The target is SufU from Mesoaciditogaceae, a sulfur transfer protein of Fe-S cluster assembly. Its site is mostly helical, with a hydrophobic patch bordered by acidic residues near the N-terminus and a basic loop. The binder is a nanobody, numbered sequentially along its chain.

Target sequence: MRDFSDLYAEIIMDHQKHPRNFGTLPIFDKEVQMTNSSCGDQISLQVKFEDGKIKDIKFKGMGCAISMASASVMTELLKGTDVNEAKRISSEFIEMVTNGKAPVDDLKDAQVFSGVSKYPMRVKCATLAWHAVQKALSD

Starting binder: DVQLVESGGGVVQPGGSLRLSCVASGYIYGIWFIGWYRQAPGKEREKVAHIESDGTTNYADSAKGRFTISRDESKNTVYLQMNSLRPEDTAAYYCRAFVFDRIKLYWGQGTLVTVSS

Computed backbone of the complex, before any changes:
């Protein structure tokens, strides 16, 4: 696997500067609020389902740049996906960041966070949105 | 407010050696990678080498076998040892770092390397 450090930095910077799906939904099926008590990051996530898929997803939050960029990537990646696949992809992301597991191809742009596992204090920042979506997808 | 300060540039003859230094100061927590870019007159800025937080190095093809990047984390300093210098290595050499906690790229002001007889 080749080193793409410059490309990864550009992708993360773009998501931080231009967060996708930032805001609220007029109609939603699930709303999840989650706080990382260690660093005070907060996320509010709203999800609309249709035909077993994530039809629409929006987030708002207060936190560090890492949590904002990660939420942006998560919503862009999972919007339009099957709910079961979204659960699996979210688990893969959490394993990659928490335990240093090599990223699977389905993570696409989310694999830019693979280096976070080297910074344990930032793992919770990077995974907050992904834990929130797992909660939203669990009944 | 990360600052990168380069030093060690100068004038050398073909075949000579130089060692460049880049000292990082200010808020340096969480540097993911740091390295060297160069820009020759009339050319686009290009990567020379970088080193990641875990010590993994990456070299441009033009640098392999002649240049060595190294890092002294206790001094927040990155070095570029340049051997077997050629006239085409003449350029301004810039230190560049990506700081993860800020999600931001920082550049130094550059140090000039001239290789000529």

Every structure and binding outcome here is computed, not measured. At the start, the binder's CDR3 covers the target's A9, I12, M13 and I66, with binder R96 paired to target D6 and binder D101 to target R122. Changes always refer to the binder.

The first design makes N58Y in CDR2 and F100I in CDR3. As a result, predicted affinity increases. N58 only grazes the target's D3, whereas the larger tyrosine lies against R2 and D3. Position 100 stays hydrophobic but moves from target I66 and V116 to I12 and Y119. Either change could explain the gain, and both enter the working design.

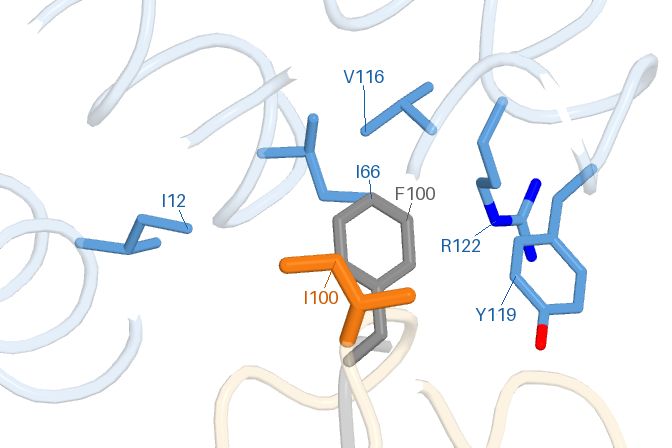
F100I beside target I12, I66, V116 and Y119, with the old side chain gray, the new one orange and target residues blue. Dashes in these pictures mark polar contacts in a single prediction; the text goes by what most predictions agree on, which may be fewer bonds.

Next come F33N, Y58K and I100M. Due to these changes, the modelled interaction is badly undermined. No reliable pose emerges, so only the old contacts can guide us. F33 in CDR1 rests on target S5 and A9, and a small polar asparagine probably covers them poorly, though the other changes may contribute.

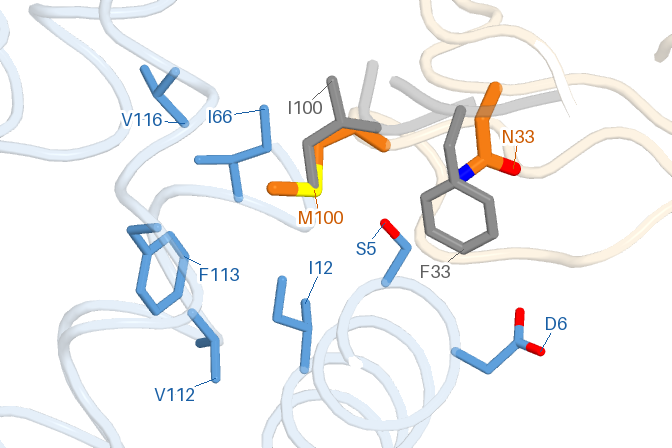
I100M and F33N near target S5, D6, I12 and I66.

The W32N, H50L, F98Y variant is predicted to engage the target far less strongly than the working design. Its placement is uncertain. Asparagine gives up the large CDR1 ring that meets target I12, V112, F113 and G115. Leucine cannot make H50's hydrogen bonds to target D3 and S5, and tyrosine adds a hydroxyl near the nonpolar A9 and M13.

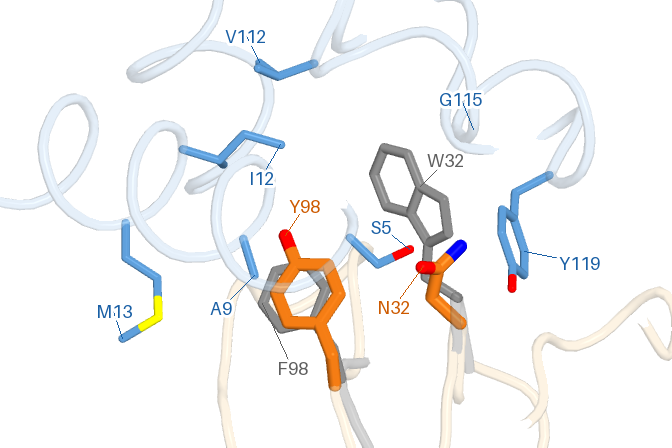
W32N and F98Y among target A9, I12, M13 and G115.

As a result of I31V, D54A and D101M, predicted affinity decreases sharply. Position 31 keeps its hydrogen bond to target Y119, since it uses the backbone. A54 scarcely reaches target K118, and M101 touches Y119 and R122 but cannot form the salt bridge. Removing two acids from beside a basic loop is the likely cost.

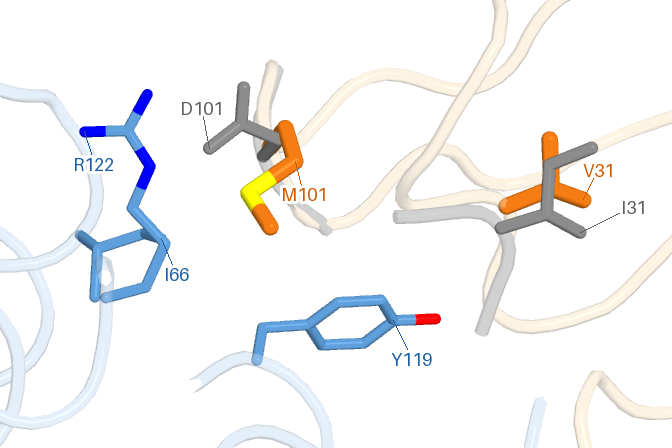
D101M and I31V with target Y119 and R122.

Due to F33K and Y58H, the computed interaction is severely weakened. There is no dependable pose. Lysine might seem suited to the acidic N-terminus, but it replaces a ring lying on the target's uncharged S5 and A9. Histidine also offers R2 and D3 a smaller face than tyrosine.

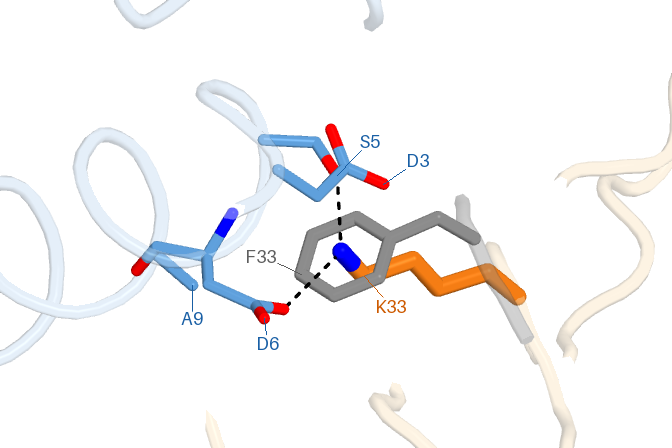
F33K near target D3, S5, D6 and A9.

The G30D, R96D variant is expected to bind less strongly than the working design. In CDR1, D30 gains a salt bridge to target R122 and fuller contact with Y119. However, D96 puts a negative charge beside target D6, where arginine made a salt bridge, and binder I100 loses target I12. The repulsion plausibly outweighs the new pairing.

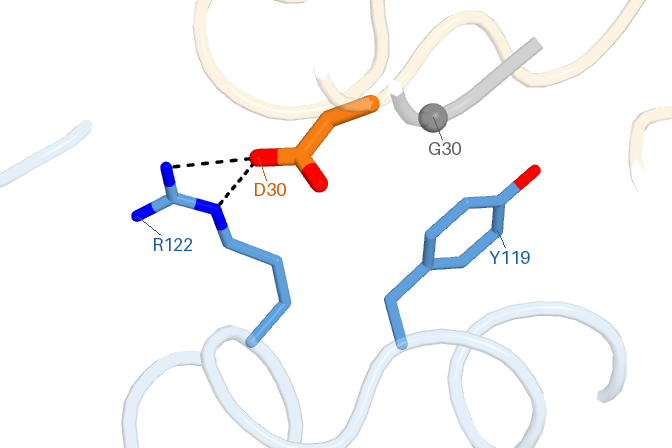
G30D beside target Y119 and R122.

With G30L and F33L, predicted affinity falls steeply. The binder cannot be placed reliably. Leucine adds bulk where glycine just brushes target Y119. At 33 it keeps the hydrophobic character but loses the flat ring, which may matter against S5 and A9.

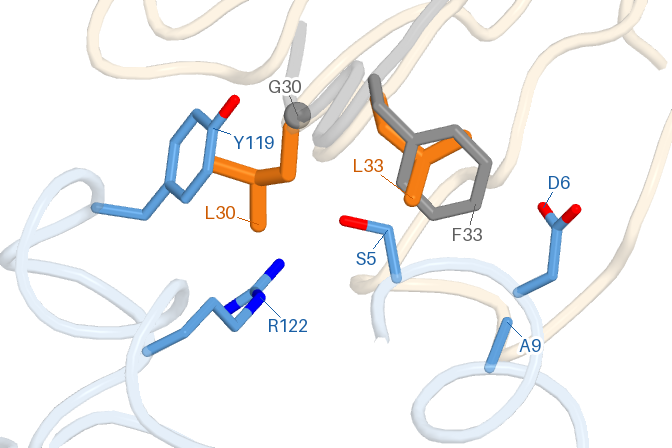
F33L and G30L with target S5, A9, Y119 and R122.

Due to D54E and F98L, the modelled interaction is greatly undermined. No trustworthy pose results, although both changes are conservative. Glutamate lengthens the acid facing target K118, and leucine removes the ring from A9 and M13, so shape may count as much as chemical class.

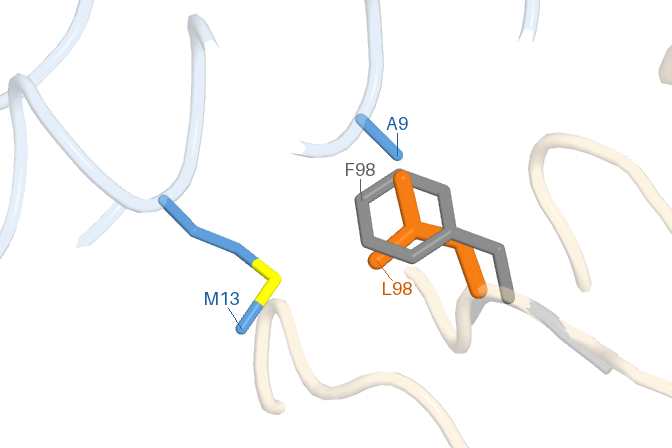
F98L beside target A9 and M13.

The F98V, I103F variant is predicted to engage the target much more weakly than the working design. The pose is unresolved. Valine may leave a gap over target A9 and M13, while phenylalanine may crowd the space that I103 occupies among I12, M13, Q16 and A65.

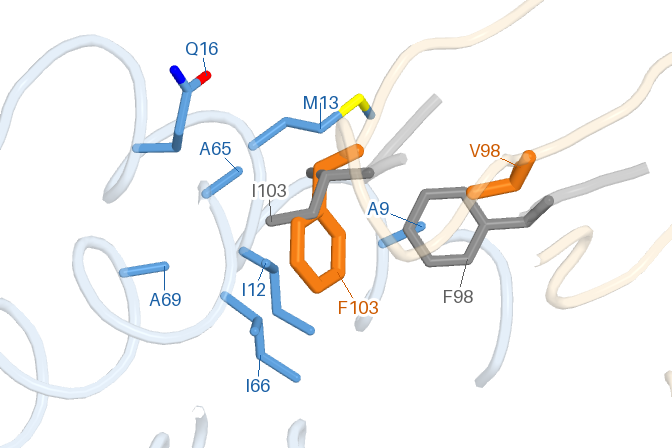
I103F and F98V among target A9, I12, M13, Q16 and A65.

As a result of D54L and I100D, computed affinity drops sharply. No clear pose is found. The pair takes an acid away from target K118 and puts one where isoleucine meets I12 and Y119. Burying a charge on such a nonpolar surface is usually costly.

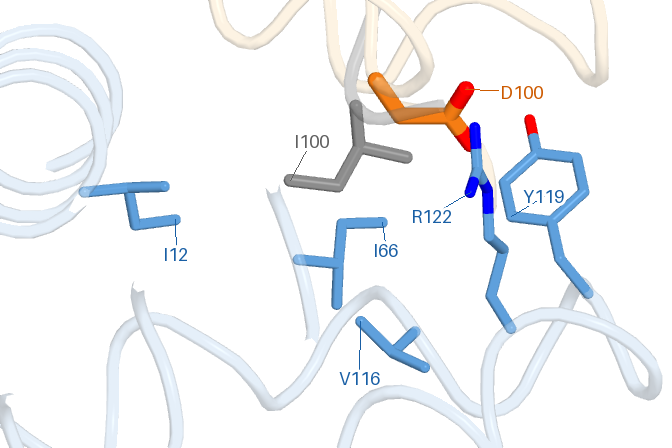
I100D near target I12, I66, V116 and Y119.

Due to Y58K and F98I, the predicted interaction is heavily undermined. The model settles on no firm placement. Lysine could pair with target D3 but would also approach R2, and branched isoleucine may not reproduce the ring's fit on A9 and M13.

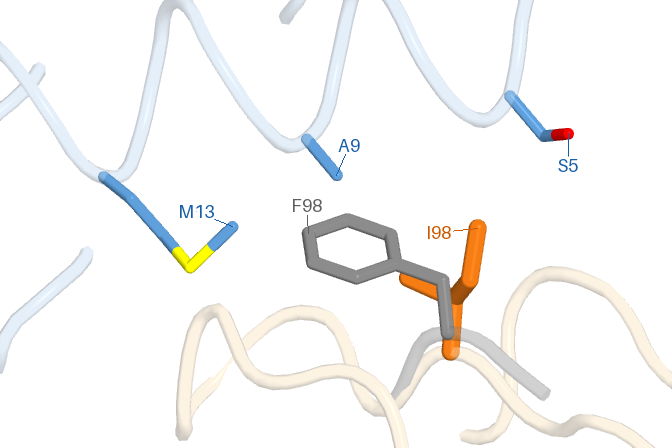
F98I with target S5, A9 and M13.

The F33L, D54Q variant is modelled as binding far less strongly than the working design. Its pose is undetermined. The ring over target S5 and A9 is gone again, this time along with the negative charge near K118, and the two effects cannot be separated.

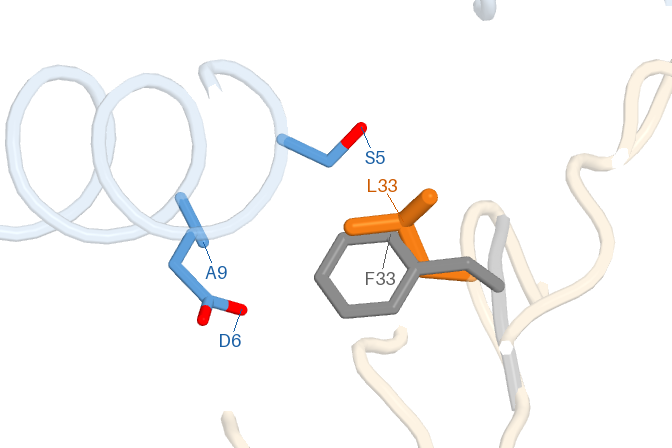
F33L beside target S5, D6 and A9.

Following Y29W, S53D and D101S, predicted affinity decreases greatly. No convincing pose remains. Tryptophan enlarges the CDR1 ring against target Y119, and D53 brings an acid toward K118, which looks reasonable on charge alone. Serine at 101 forfeits the salt bridge to R122, one possible cause.

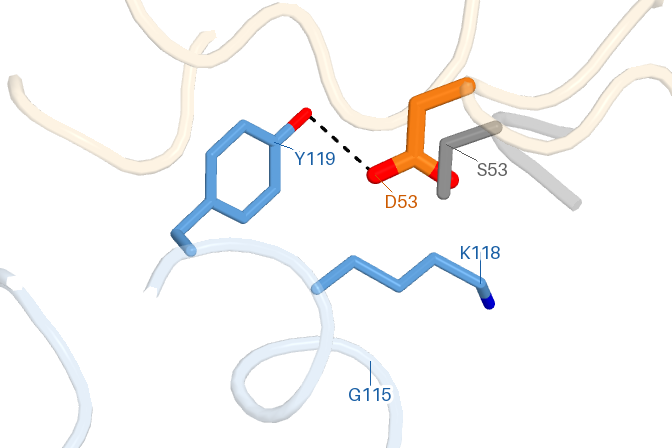
S53D near target G115, K118 and Y119.

Due to Y58N, I100W and L105M, the computed interaction is much weakened. Again the placement is unreliable. The reversion at 58 probably gives up coverage of target R2 and D3, and tryptophan may be too bulky between I12 and Y119. Methionine is a milder change for the CDR3 leucine touching M13.

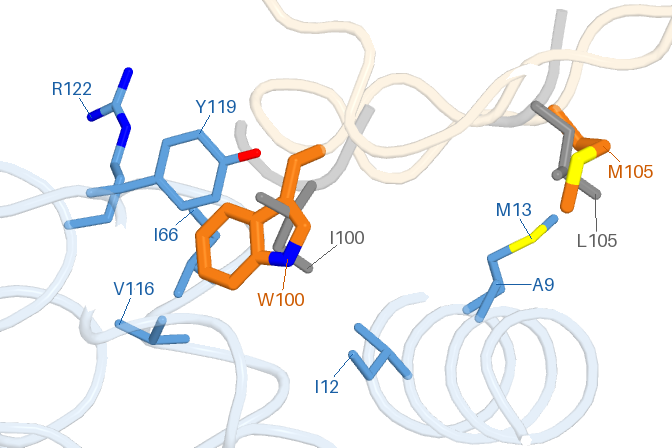
I100W and L105M among target I12, M13 and Y119.

The R96Q, F98V variant is expected to engage the target far less strongly than the working design. It yields no credible pose. Glutamine cannot supply the charge that pairs with target D6, and valine offers A9 and M13 less surface, so neighbouring polar and hydrophobic contacts may fail together.

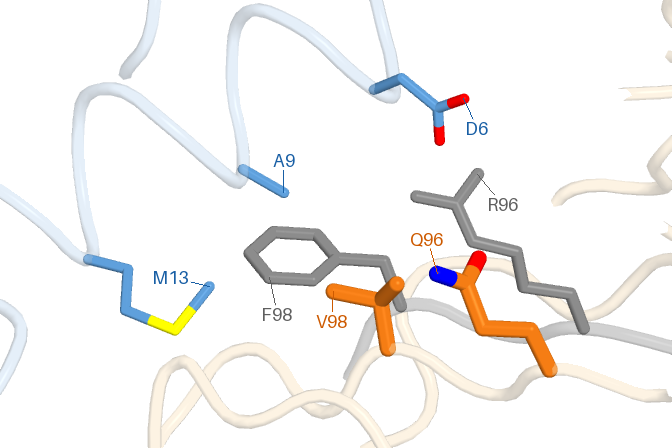
F98V and R96Q with target D6, A9 and M13.

As a result of D54E and F98W, predicted affinity falls a long way. The pose is again in doubt. Tryptophan keeps a ring for target A9 and M13 but may be too large. The longer acid near K118, shared with the earlier F98L design, could equally be responsible.

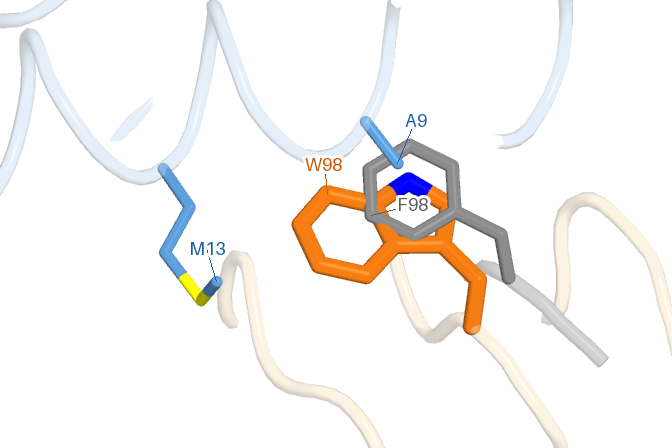
F98W beside target A9 and M13.

Due to W32L and L105F, the modelled interaction is reinforced. L32 gives up target I12, V112 and F113, keeps G115 and meets Y119. F105 extends from M13 to A9, and binder Y29 gains a hydrogen bond to the backbone of target M121. The smaller residue at 32 may let CDR1 settle differently, though neither change is tested alone. Both join the working design.

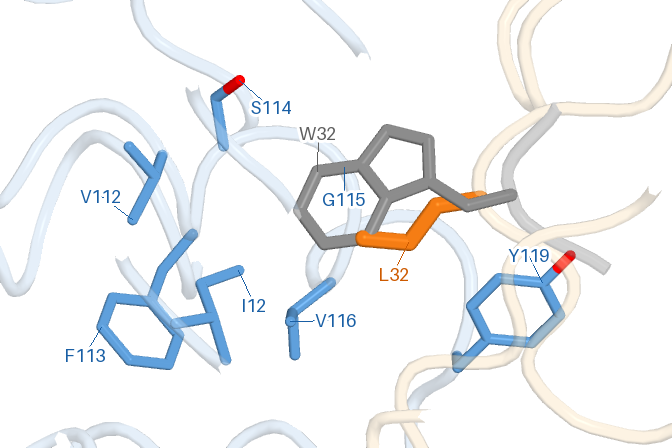
W32L among target I12, V112, F113, G115 and Y119.

The I31W, I103V, F105S variant is predicted to engage the target more strongly than the working design. W31 retains the backbone hydrogen bond to target Y119. V103 keeps isoleucine's partners and adds I66 and A69, which suggests that it seats deeper. S105 touches M13 but no longer A9. Elsewhere, binder R96 gains a salt bridge to target E10, while binder H50 and E52 lose their hydrogen bonds to S5. All three changes are kept.

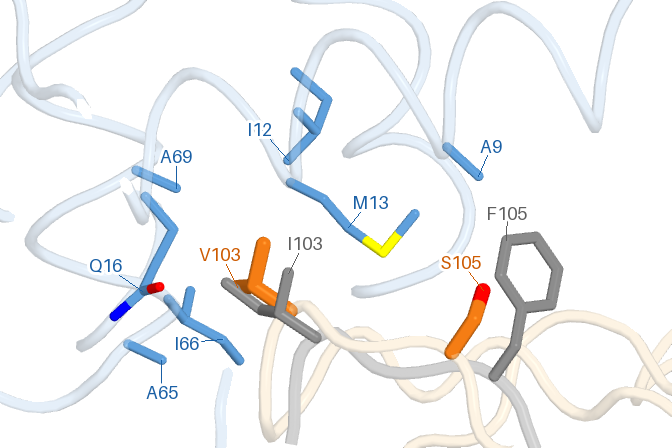
I103V and F105S with target A9, I12, M13, I66 and A69.

This last design is the best overall, carrying W31, L32, Y58, I100, V103 and S105 as its changed residues. Its predicted binding is far better than the start's, with moderate confidence in the interface.

Final binder: DVQLVESGGGVVQPGGSLRLSCVASGYIYGWLFIGWYRQAPGKEREKVAHIESDGTTYYADSAKGRFTISRDESKNTVYLQMNSLRPEDTAAYYCRAFVIDRVKSYWGQGTLVTVSS

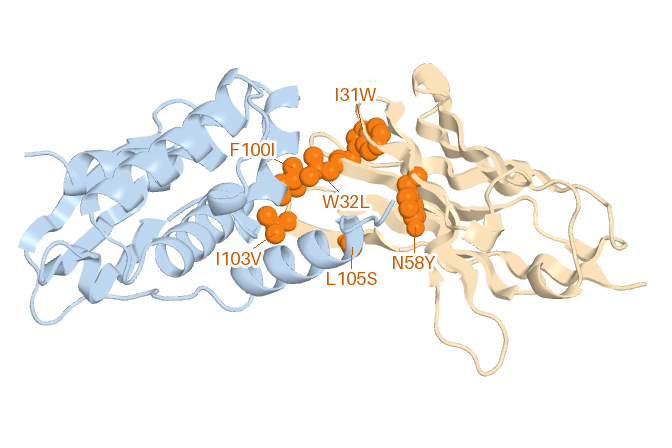
The final complex, with the target pale blue, the binder pale orange and side chains that differ from the start as orange spheres.

The predictions favor a binder with a closely fitted hydrophobic centre. They keep phenylalanine at 33, over target S5 and A9, and at 98, over A9 and M13. Every design replacing either fares far worse, although always with other changes present. Compact aliphatic residues suit 103, among target I12, M13 and I66, and 100, which ends against F113 and V116. Leucine serves at 32 and tyrosine at 58. Position 31 binds through its backbone, and 105 accepts quite different side chains.

Around this centre, the predictions favor complementary charges: binder K47 and R96 toward target D3, D6 and E10, and binder D54 and D101 toward K118 and R122. They argue against an acid facing D6, the loss of the acids by the basic loop, a charge at 100 and bulky rings at 100 or 103.